The surface this binder covers is mostly helical, with a few loop residues between the helices, and it mixes nonpolar patches with acidic and basic side chains. It belongs to an Rrf2 family transcriptional regulator from unclassified Candidatus Riflebacteria, and the binder is a nanobody. All structures and binding effects described here come from computation, not experiment.

Target sequence: MITREADYAIRTVLYLAQHAGDGAVVTTEISEKMQIPYRFLRKISHHLVEAGILATHRGKQGGIFLARKPAEISLFDILELFDQRAINLNICCQDLSACDRSNLCPIHERLELLQKRLRAEFADCSFADLLGNDRRKSATEA

Starting nanobody: QVQLVETGGGLVQPGGSLRLSCTASGFSVEFATATWYRQAPGKQRELVAVIRGAKDVTNYTDSVRGRFTISRDNTKNMVYLQMNSLKPEDTAVYYCNVGLRNSWGQGTQVTVSS

A model of the two together, with the target as the first chain:
């Protein structure tokens, strides 16, 4: 299950991707439009700025904006920063000392395969792809 | 602990080629977005190339498109930048970034001069 922090981070990046090219967006607008508690949004946006996904403007038209194009940011990139458990599946075999190690664990092998598939699905889903679900017909912009 | 080490820079004449390497430790380059940036003296750091996803989708800034190629080798946990037809304007320190982390190596100097 994706954590609340990761969910809010995804919402924040998605909102800014929808408004790419519209200039900086104030955090209160994001908080209201995406229904993210303001104090939580401040923490999340700080992490995203530190990671180089977002940037800030100061001054009267201040706010935050994407520092990268939506096509250059994937769901995997966000989850890797905010929710390692969403991309790691080896719960029962994560500590091999907790499993019987005299044989290969068939559950471990299966979970590794599923984990690779899950990671690939997240990595191949950019924020441009997420926008394209609503604007499918404009496929000339990737 | 994530560590990035850039290598392969050097002095080269205009029209020459260099291949930069980025070795990542403590972090897998597979699936993560990898990016090369550069910073020339007195200028801001700029994006050069991006590779992302399991399908290795790439993109480049306009000034290097057609001359530079980003790639990665998941077996060696490395990201590369092949730089061809180098110009004096390409002179900069080059940095890699993997997984969109605020973690930077020392960079590698590329100098293009006759």
């Amino acid at each position: 299950m994706i954590t609340r922090e990761a969910d809010y981070a995804i919402r924040t990046v998605l909102y800014l991707a929808q408004h790419a090219g519209d200039g900086a967006v104030v955090t209160t607008e994001i908080s209201e439009k995406m229904q993210i508690p303001y104090r939580f949004l401040r923490k999340i946006s700080h992490h995203l700025v530190e990671a180089g996904i977002l940037a800030t403007h100061r001054g009267k038209q201040g706010g935050i904006f994407l520092a990268r194009k939506p096509a250059e940011i994937s769901l995997f990139d966000i989850l890797e920063l905010f929710d390692q458990r969403a991309i790691n599946l080896n719960i029962c075999c994560q500590d091999l000392s907790a499993c019987d190690r005299s044989n290969l664990c068939p559950i471990h092998e299966r979970l590794e395969l599923l984990q690779k598939r899950l990671r690939a699905e997240f990595a191949d889903c950019s924020f441009a792809d997420l926008l394209g679900n609503d604007r499918r017909k404009s496929a000339t912009e990737a | 602990q994530v560590q990035l080490v850039e290598t392969g820079g050097g002095l080269v004449q205009p029209g020459g080629s260099l291949r930069l390497s980025c070795t990542a430790s403590g972090f897998s380059v597979e699936f993560a977005t990898a990016t090369w940036y550069r910073q020339a003296p007195g200028k801001q750091r700029e994006l050069v190339a991006v590779i992302r996803g399991a399908k290795d989708v790439t993109n480049y800034t306009d000034s290097v498109r057609g001359r530079f190629t980003i790639s990665r080798d998941n077996t060696k946990n490395m990201v590369y930048l092949q730089m061809n037809s180098l110009k004096p304007e390409d002179t900069a320190v080059y940095y890699c970034n993997v997984g969109l982390r605020n973690s930077w190596g020392q960079g590698t100097q590329v100098t293009v001069s006759s």

Residues are numbered sequentially along each chain, not by an antibody scheme. At the outset, the nanobody's CDR1 lays Phe31 against target Phe76, Lys116, Arg119, Ala120 and Ala123, while Glu30 pairs with target Lys116 and Thr33 hydrogen-bonds to target Asp77. CDR2 reaches target Ala71, Glu72 and Asp124, and CDR3 sets Leu100 near target Ile53. Each candidate adds one mutation to the template, the best design so far, and is compared with it.

K55R, in CDR2, leaves predicted binding about the same. Lys55 rests on target Asp124 and hydrogen-bonds to it through the backbone, whereas arginine only grazes it. Keeping the positive charge yields no salt bridge, and the template keeps lysine.

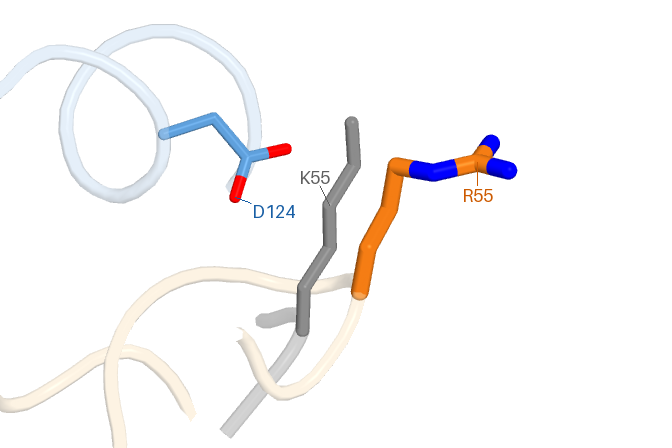
K55R beside target Asp124, with the old side chain in gray, the new one in orange and target residues in blue. Only one of the repeated predictions is pictured each time, with dashes for its possible hydrogen bonds; the discussion ignores those that don't recur across predictions.

A32L, in CDR1, is predicted to strengthen binding greatly. Ala32 hardly reaches target Phe76 and Asp77, but leucine packs against Phe76 and Glu80, probably filling space that a methyl group leaves empty. The binder's Leu100 also trades contact with target Arg68 for Ile78. This candidate becomes the template.

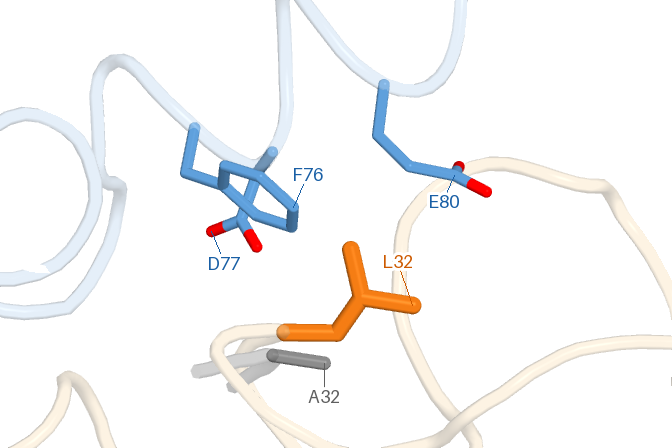
A32L with target Phe76, Asp77 and Glu80.

N97D, in CDR3, gives a poorer predicted binder. Asn97 only brushes target Ala51 and Arg68. Aspartate forms a salt bridge with Arg68, while the binder's Leu100 loses target Ile78. The new ion pair may not repay the cost of stripping water from a charge, so asparagine stays.

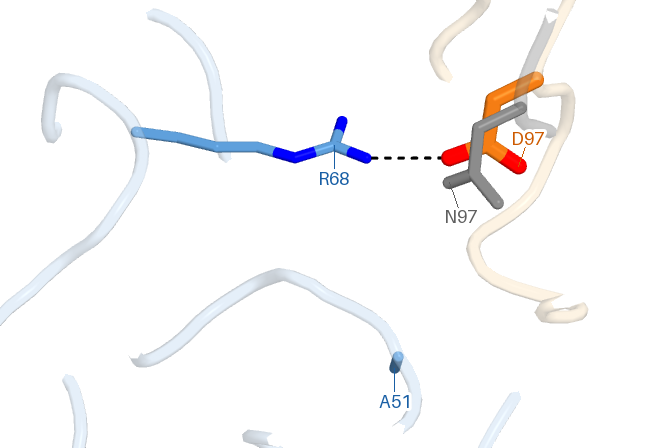
N97D with target Ala51 and Arg68.

With L100F, also in CDR3, the modelled interface improves. Leu100 touches target Ala51, Ile53, Asp77, Ile78 and Leu81, with a backbone hydrogen bond to His47. Phenylalanine instead lies against Ile53, Arg68 and Asp77, and the binder's framework Leu47 now meets Arg68 too. A flat ring may suit the arginine's planar, charged end. The template now carries A32L and L100F.

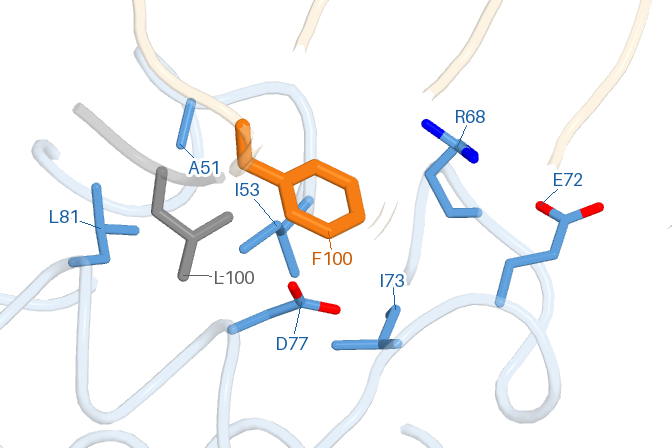
L100F among target Ala51, Ile53, Arg68, Glu72, Ile73, Asp77 and Leu81.

G99R, next door in CDR3, is expected to hurt badly. Gly99 makes only glancing contact with target Leu81, and with arginine there the complex cannot be modelled confidently. The loop may need glycine's small size or backbone freedom, and the mutation is dropped.

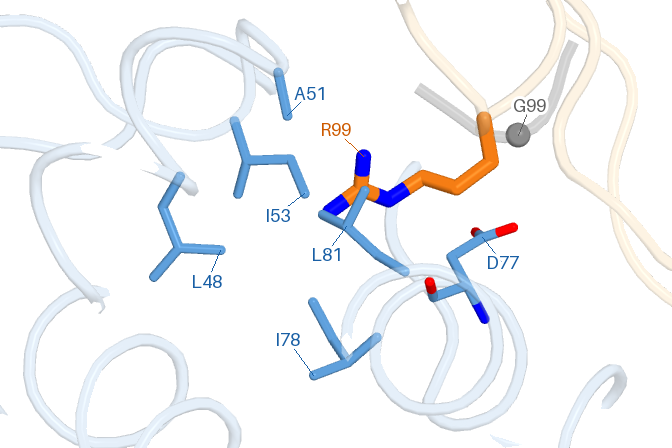
G99R laid onto the template's pose, near target Leu48, Ala51, Ile53, Asp77, Ile78 and Leu81.

L32P makes little predicted difference. Proline keeps leucine's contact with target Phe76 but not Glu80. Meanwhile, the binder's Thr33 gains a hydrogen bond to the backbone of target Glu72, and its Arg52 leaves target Ser74. Reaching Phe76, which alanine scarcely does, may be what counts here. Leucine remains.

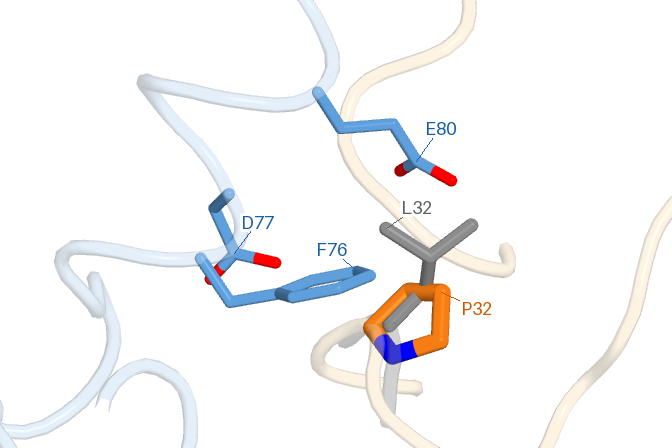
L32P with target Phe76, Asp77 and Glu80.

T33N, in CDR1, is predicted to destabilize the complex. Thr33 bonds to target Asp77 through both backbone and side chain. Asparagine keeps the backbone bond but turns its side chain to target Arg68 and the Glu72 backbone, while the binder's Arg52 shifts from target Ser74 and Ser126 toward Ala71. The new bonds apparently do not replace the hydroxyl's hold on Asp77, and threonine stays.

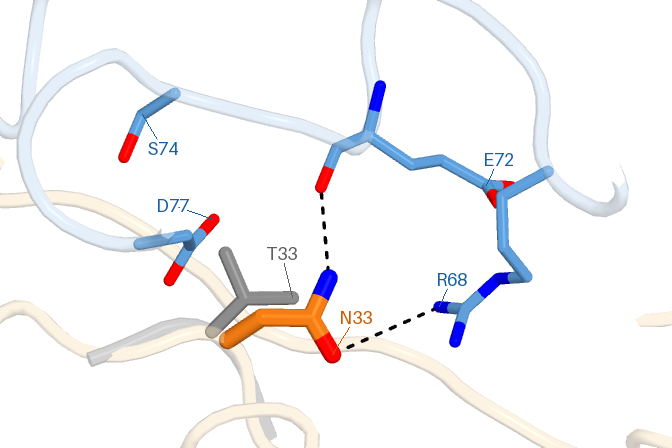
T33N with target Arg68, Glu72, Ser74 and Asp77.

E30F, in CDR1, yields a far poorer predicted binder. Glu30 forms a salt bridge with target Lys116, which phenylalanine cannot do, and no reliable pose emerges. This basic spot seems to prefer an acidic partner, so glutamate is kept.

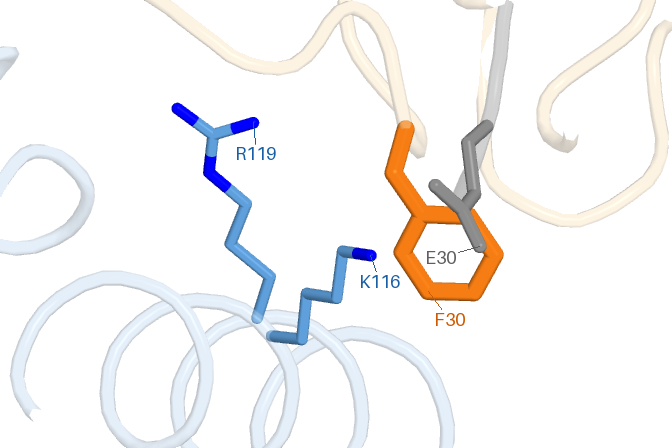
E30F near target Lys116 and Arg119.

T33R is predicted to weaken binding sharply. Arginine gives up threonine's bonds to target Asp77 and pairs with Glu72, but brings its positive charge close to target Arg68. The binder's Thr35 and Leu47 lose Arg68, and Val50 loses target Glu72. Bulk and repulsion plausibly outweigh the salt bridge, and the template is unchanged.

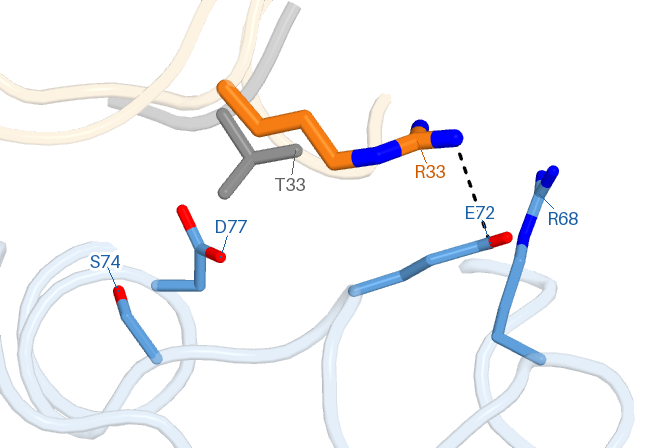
T33R with target Arg68, Glu72, Ser74 and Asp77.

With F100I, the modelled interface deteriorates severely. Isoleucine leaves target Arg68 and settles among Ala51, Ile53, Asp77, Ile78 and Leu81, much as leucine did. The binder's Asn102 gains contact with target Glu50, but Thr35 and Tyr37 lose their hydrogen bonds to Arg68, and Glu30 loses its salt bridge. Hydrophobicity alone appears insufficient, so phenylalanine stays.

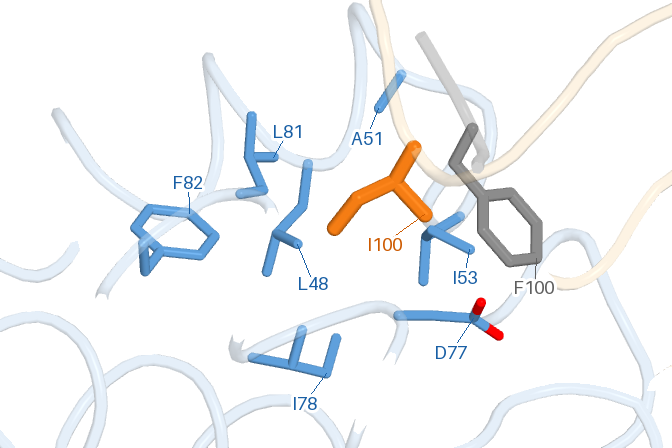
F100I among target Leu48, Ala51, Ile53, Asp77, Ile78, Leu81 and Phe82.

G99S is expected to hurt a great deal. Where glycine skims target Leu81, serine adds a hydrogen bond to Glu80. The contacts do not explain the loss, which may reflect a need for glycine's backbone flexibility. The candidate is set aside.

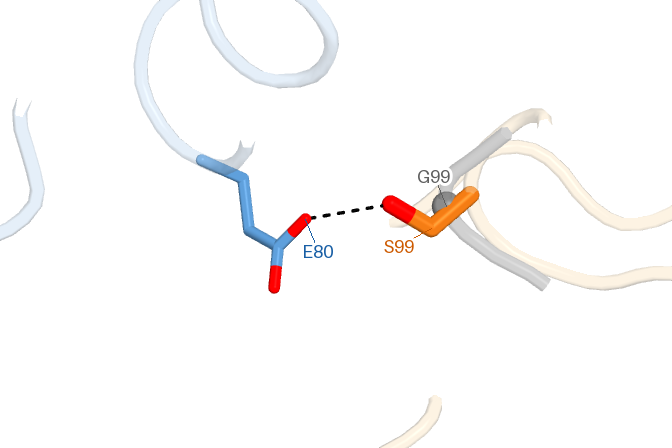
G99S beside target Glu80.

F31W, in CDR1, is predicted to destabilize the complex markedly. Tryptophan retains phenylalanine's contacts with target Phe76, Ala120 and Ala123 but loses Lys116 and Arg119, and the nanobody adopts a different pose. The larger ring system probably does not fit this site, and Phe31 remains.

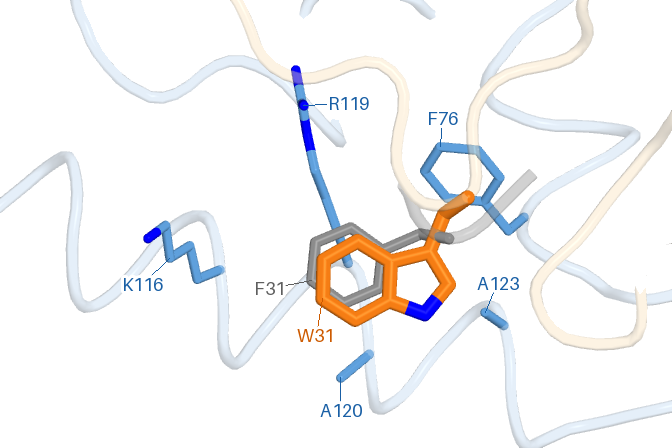
F31W among target Phe76, Lys116, Arg119, Ala120 and Ala123.

R101N, in CDR3, has no clear effect on predicted binding. Arg101 forms a salt bridge with target Glu80, whereas asparagine finds no lasting partner. That ion pair seems to contribute little, perhaps because water competes for it. The template keeps arginine.

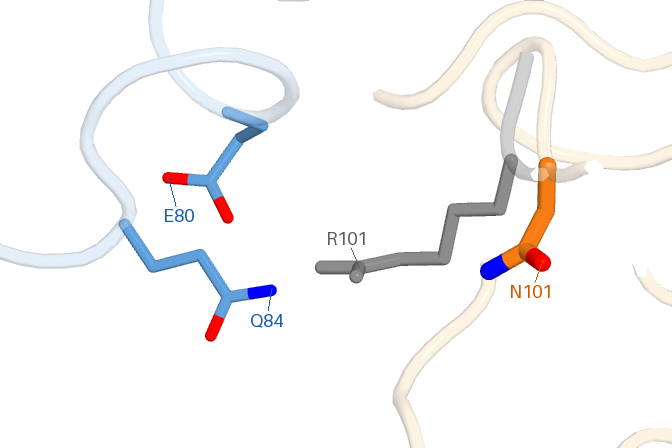
R101N near target Glu80 and Gln84.

F100H is predicted to weaken binding. Histidine exchanges phenylalanine's contacts with target Ile53, Arg68 and Asp77 for Ala51, Leu81 and a hydrogen bond to Glu80. The binder's Asn97 bonds to Arg68, but Thr35, Tyr37 and Leu47 all let go of it. A smaller, polar ring seems unable to support that arrangement, and it is not adopted.

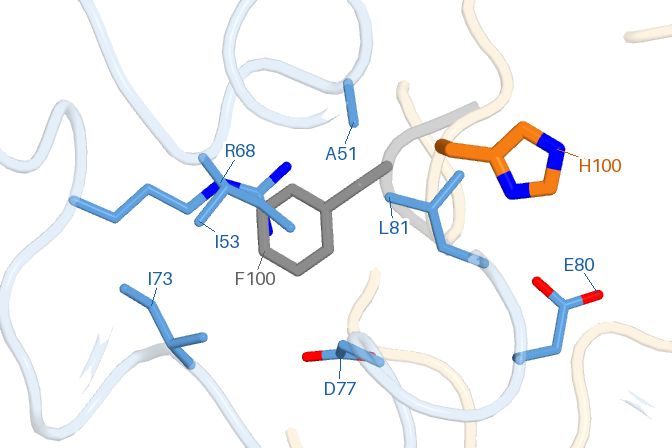
F100H among target Ala51, Ile53, Arg68, Ile73, Asp77, Glu80 and Leu81.

G99M makes a much poorer predicted binder. Unlike glycine, methionine packs on target Ile53, Arg68 and Asp77, the residues that the binder's Phe100 covers in the template. Binder Asn102 gains contacts with target Glu50, and Arg52 loses target Ser74. Charged, polar and nonpolar replacements all fare badly, suggesting that the loop's shape depends on glycine, which stays.

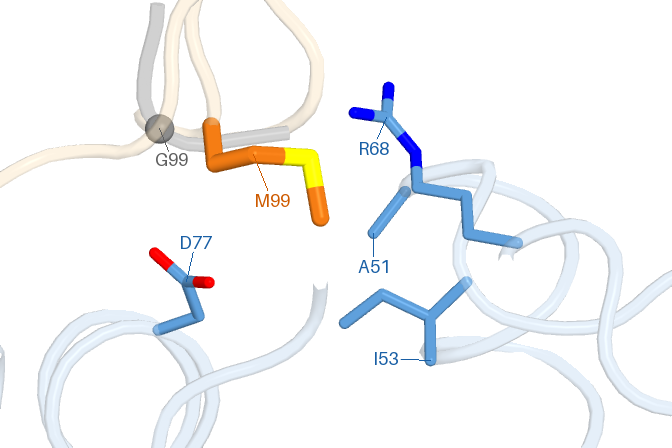
G99M with target Ala51, Ile53, Arg68 and Asp77.

K55L leaves the modelled interface about as good as before. Leucine preserves both lysine's packing on target Asp124 and its backbone hydrogen bond, so a positive charge appears unnecessary here. With nothing gained, lysine stays.

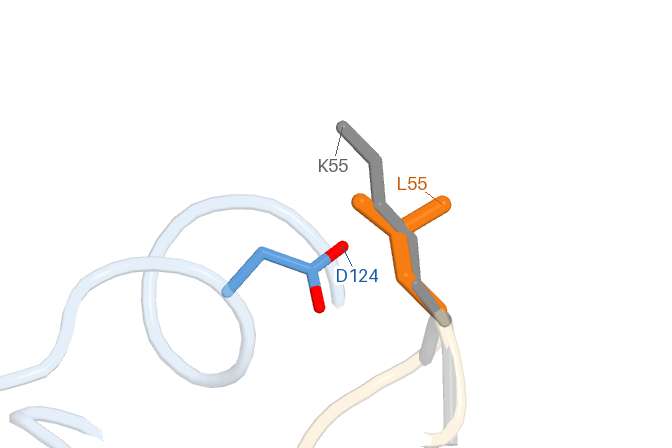
K55L beside target Asp124.

N59D, in CDR2, is predicted to be roughly neutral. Asn59 scarcely meets target Lys69 and Glu72, and aspartate places a like charge near Glu72. The position may be peripheral enough for water to screen the repulsion. The template is unchanged.

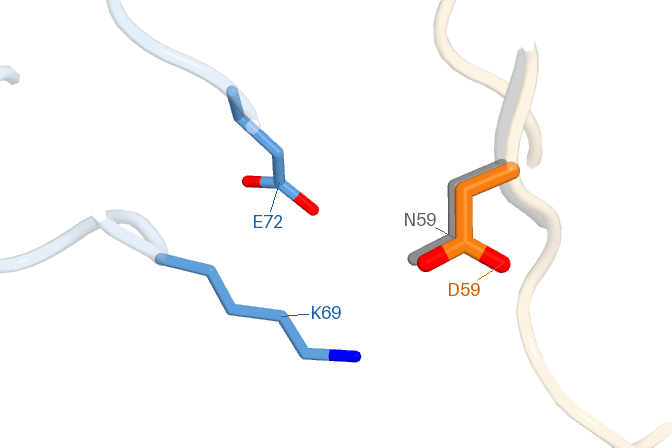
N59D near target Lys69 and Glu72.

F100N is expected to hurt substantially. Asparagine touches target Ala51 and Leu81 in place of Ile53, Arg68 and Asp77. The binder's Asn59 gains a hydrogen bond to target Glu72, but Thr35 and Tyr37 lose Arg68, and Glu30 loses target Lys116. As with isoleucine and histidine, removing phenylalanine seems to loosen the network around Arg68, so the mutation is discarded.

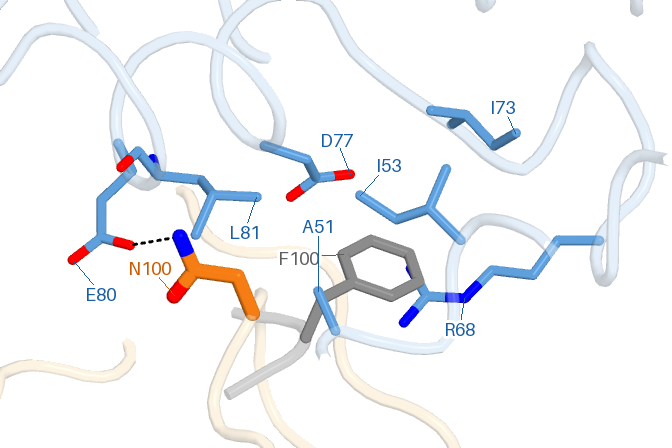
F100N among target Ala51, Ile53, Arg68, Ile73, Asp77, Glu80 and Leu81.

The best design overall carries A32L and L100F. It is a far better predicted binder than the starting nanobody, and its interface is modelled with confidence.

Final nanobody: QVQLVETGGGLVQPGGSLRLSCTASGFSVEFLTATWYRQAPGKQRELVAVIRGAKDVTNYTDSVRGRFTISRDNTKNMVYLQMNSLKPEDTAVYYCNVGFRNSWGQGTQVTVSS

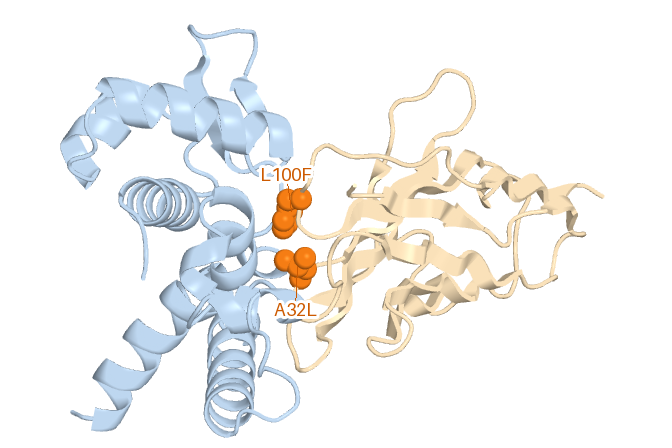
The final complex, with the target in pale blue, the binder in pale orange and the mutated side chains as orange spheres.

Against this target, the predictions favor nonpolar packing at two sites. Around target Phe76, they favor phenylalanine over tryptophan at binder position 31, and leucine or proline over alanine at 32. Against target Ile53, Arg68 and Asp77, they favor phenylalanine at binder position 100, with glycine just before it and the binder's Thr35, Tyr37 and Leu47 also engaging Arg68.

Among polar contacts, they favor keeping the binder's Glu30 opposite target Lys116 and its Thr33 bonded to target Asp77. Binder positions 55, 59 and 101 tolerate the changes tried, without predicted gain. The changes to avoid are a side chain at 99, an aliphatic or polar residue at 100, a longer one at 33, and aspartate at 97. A new hydrogen bond or salt bridge is no assurance of better predicted binding here, particularly when it displaces existing contacts.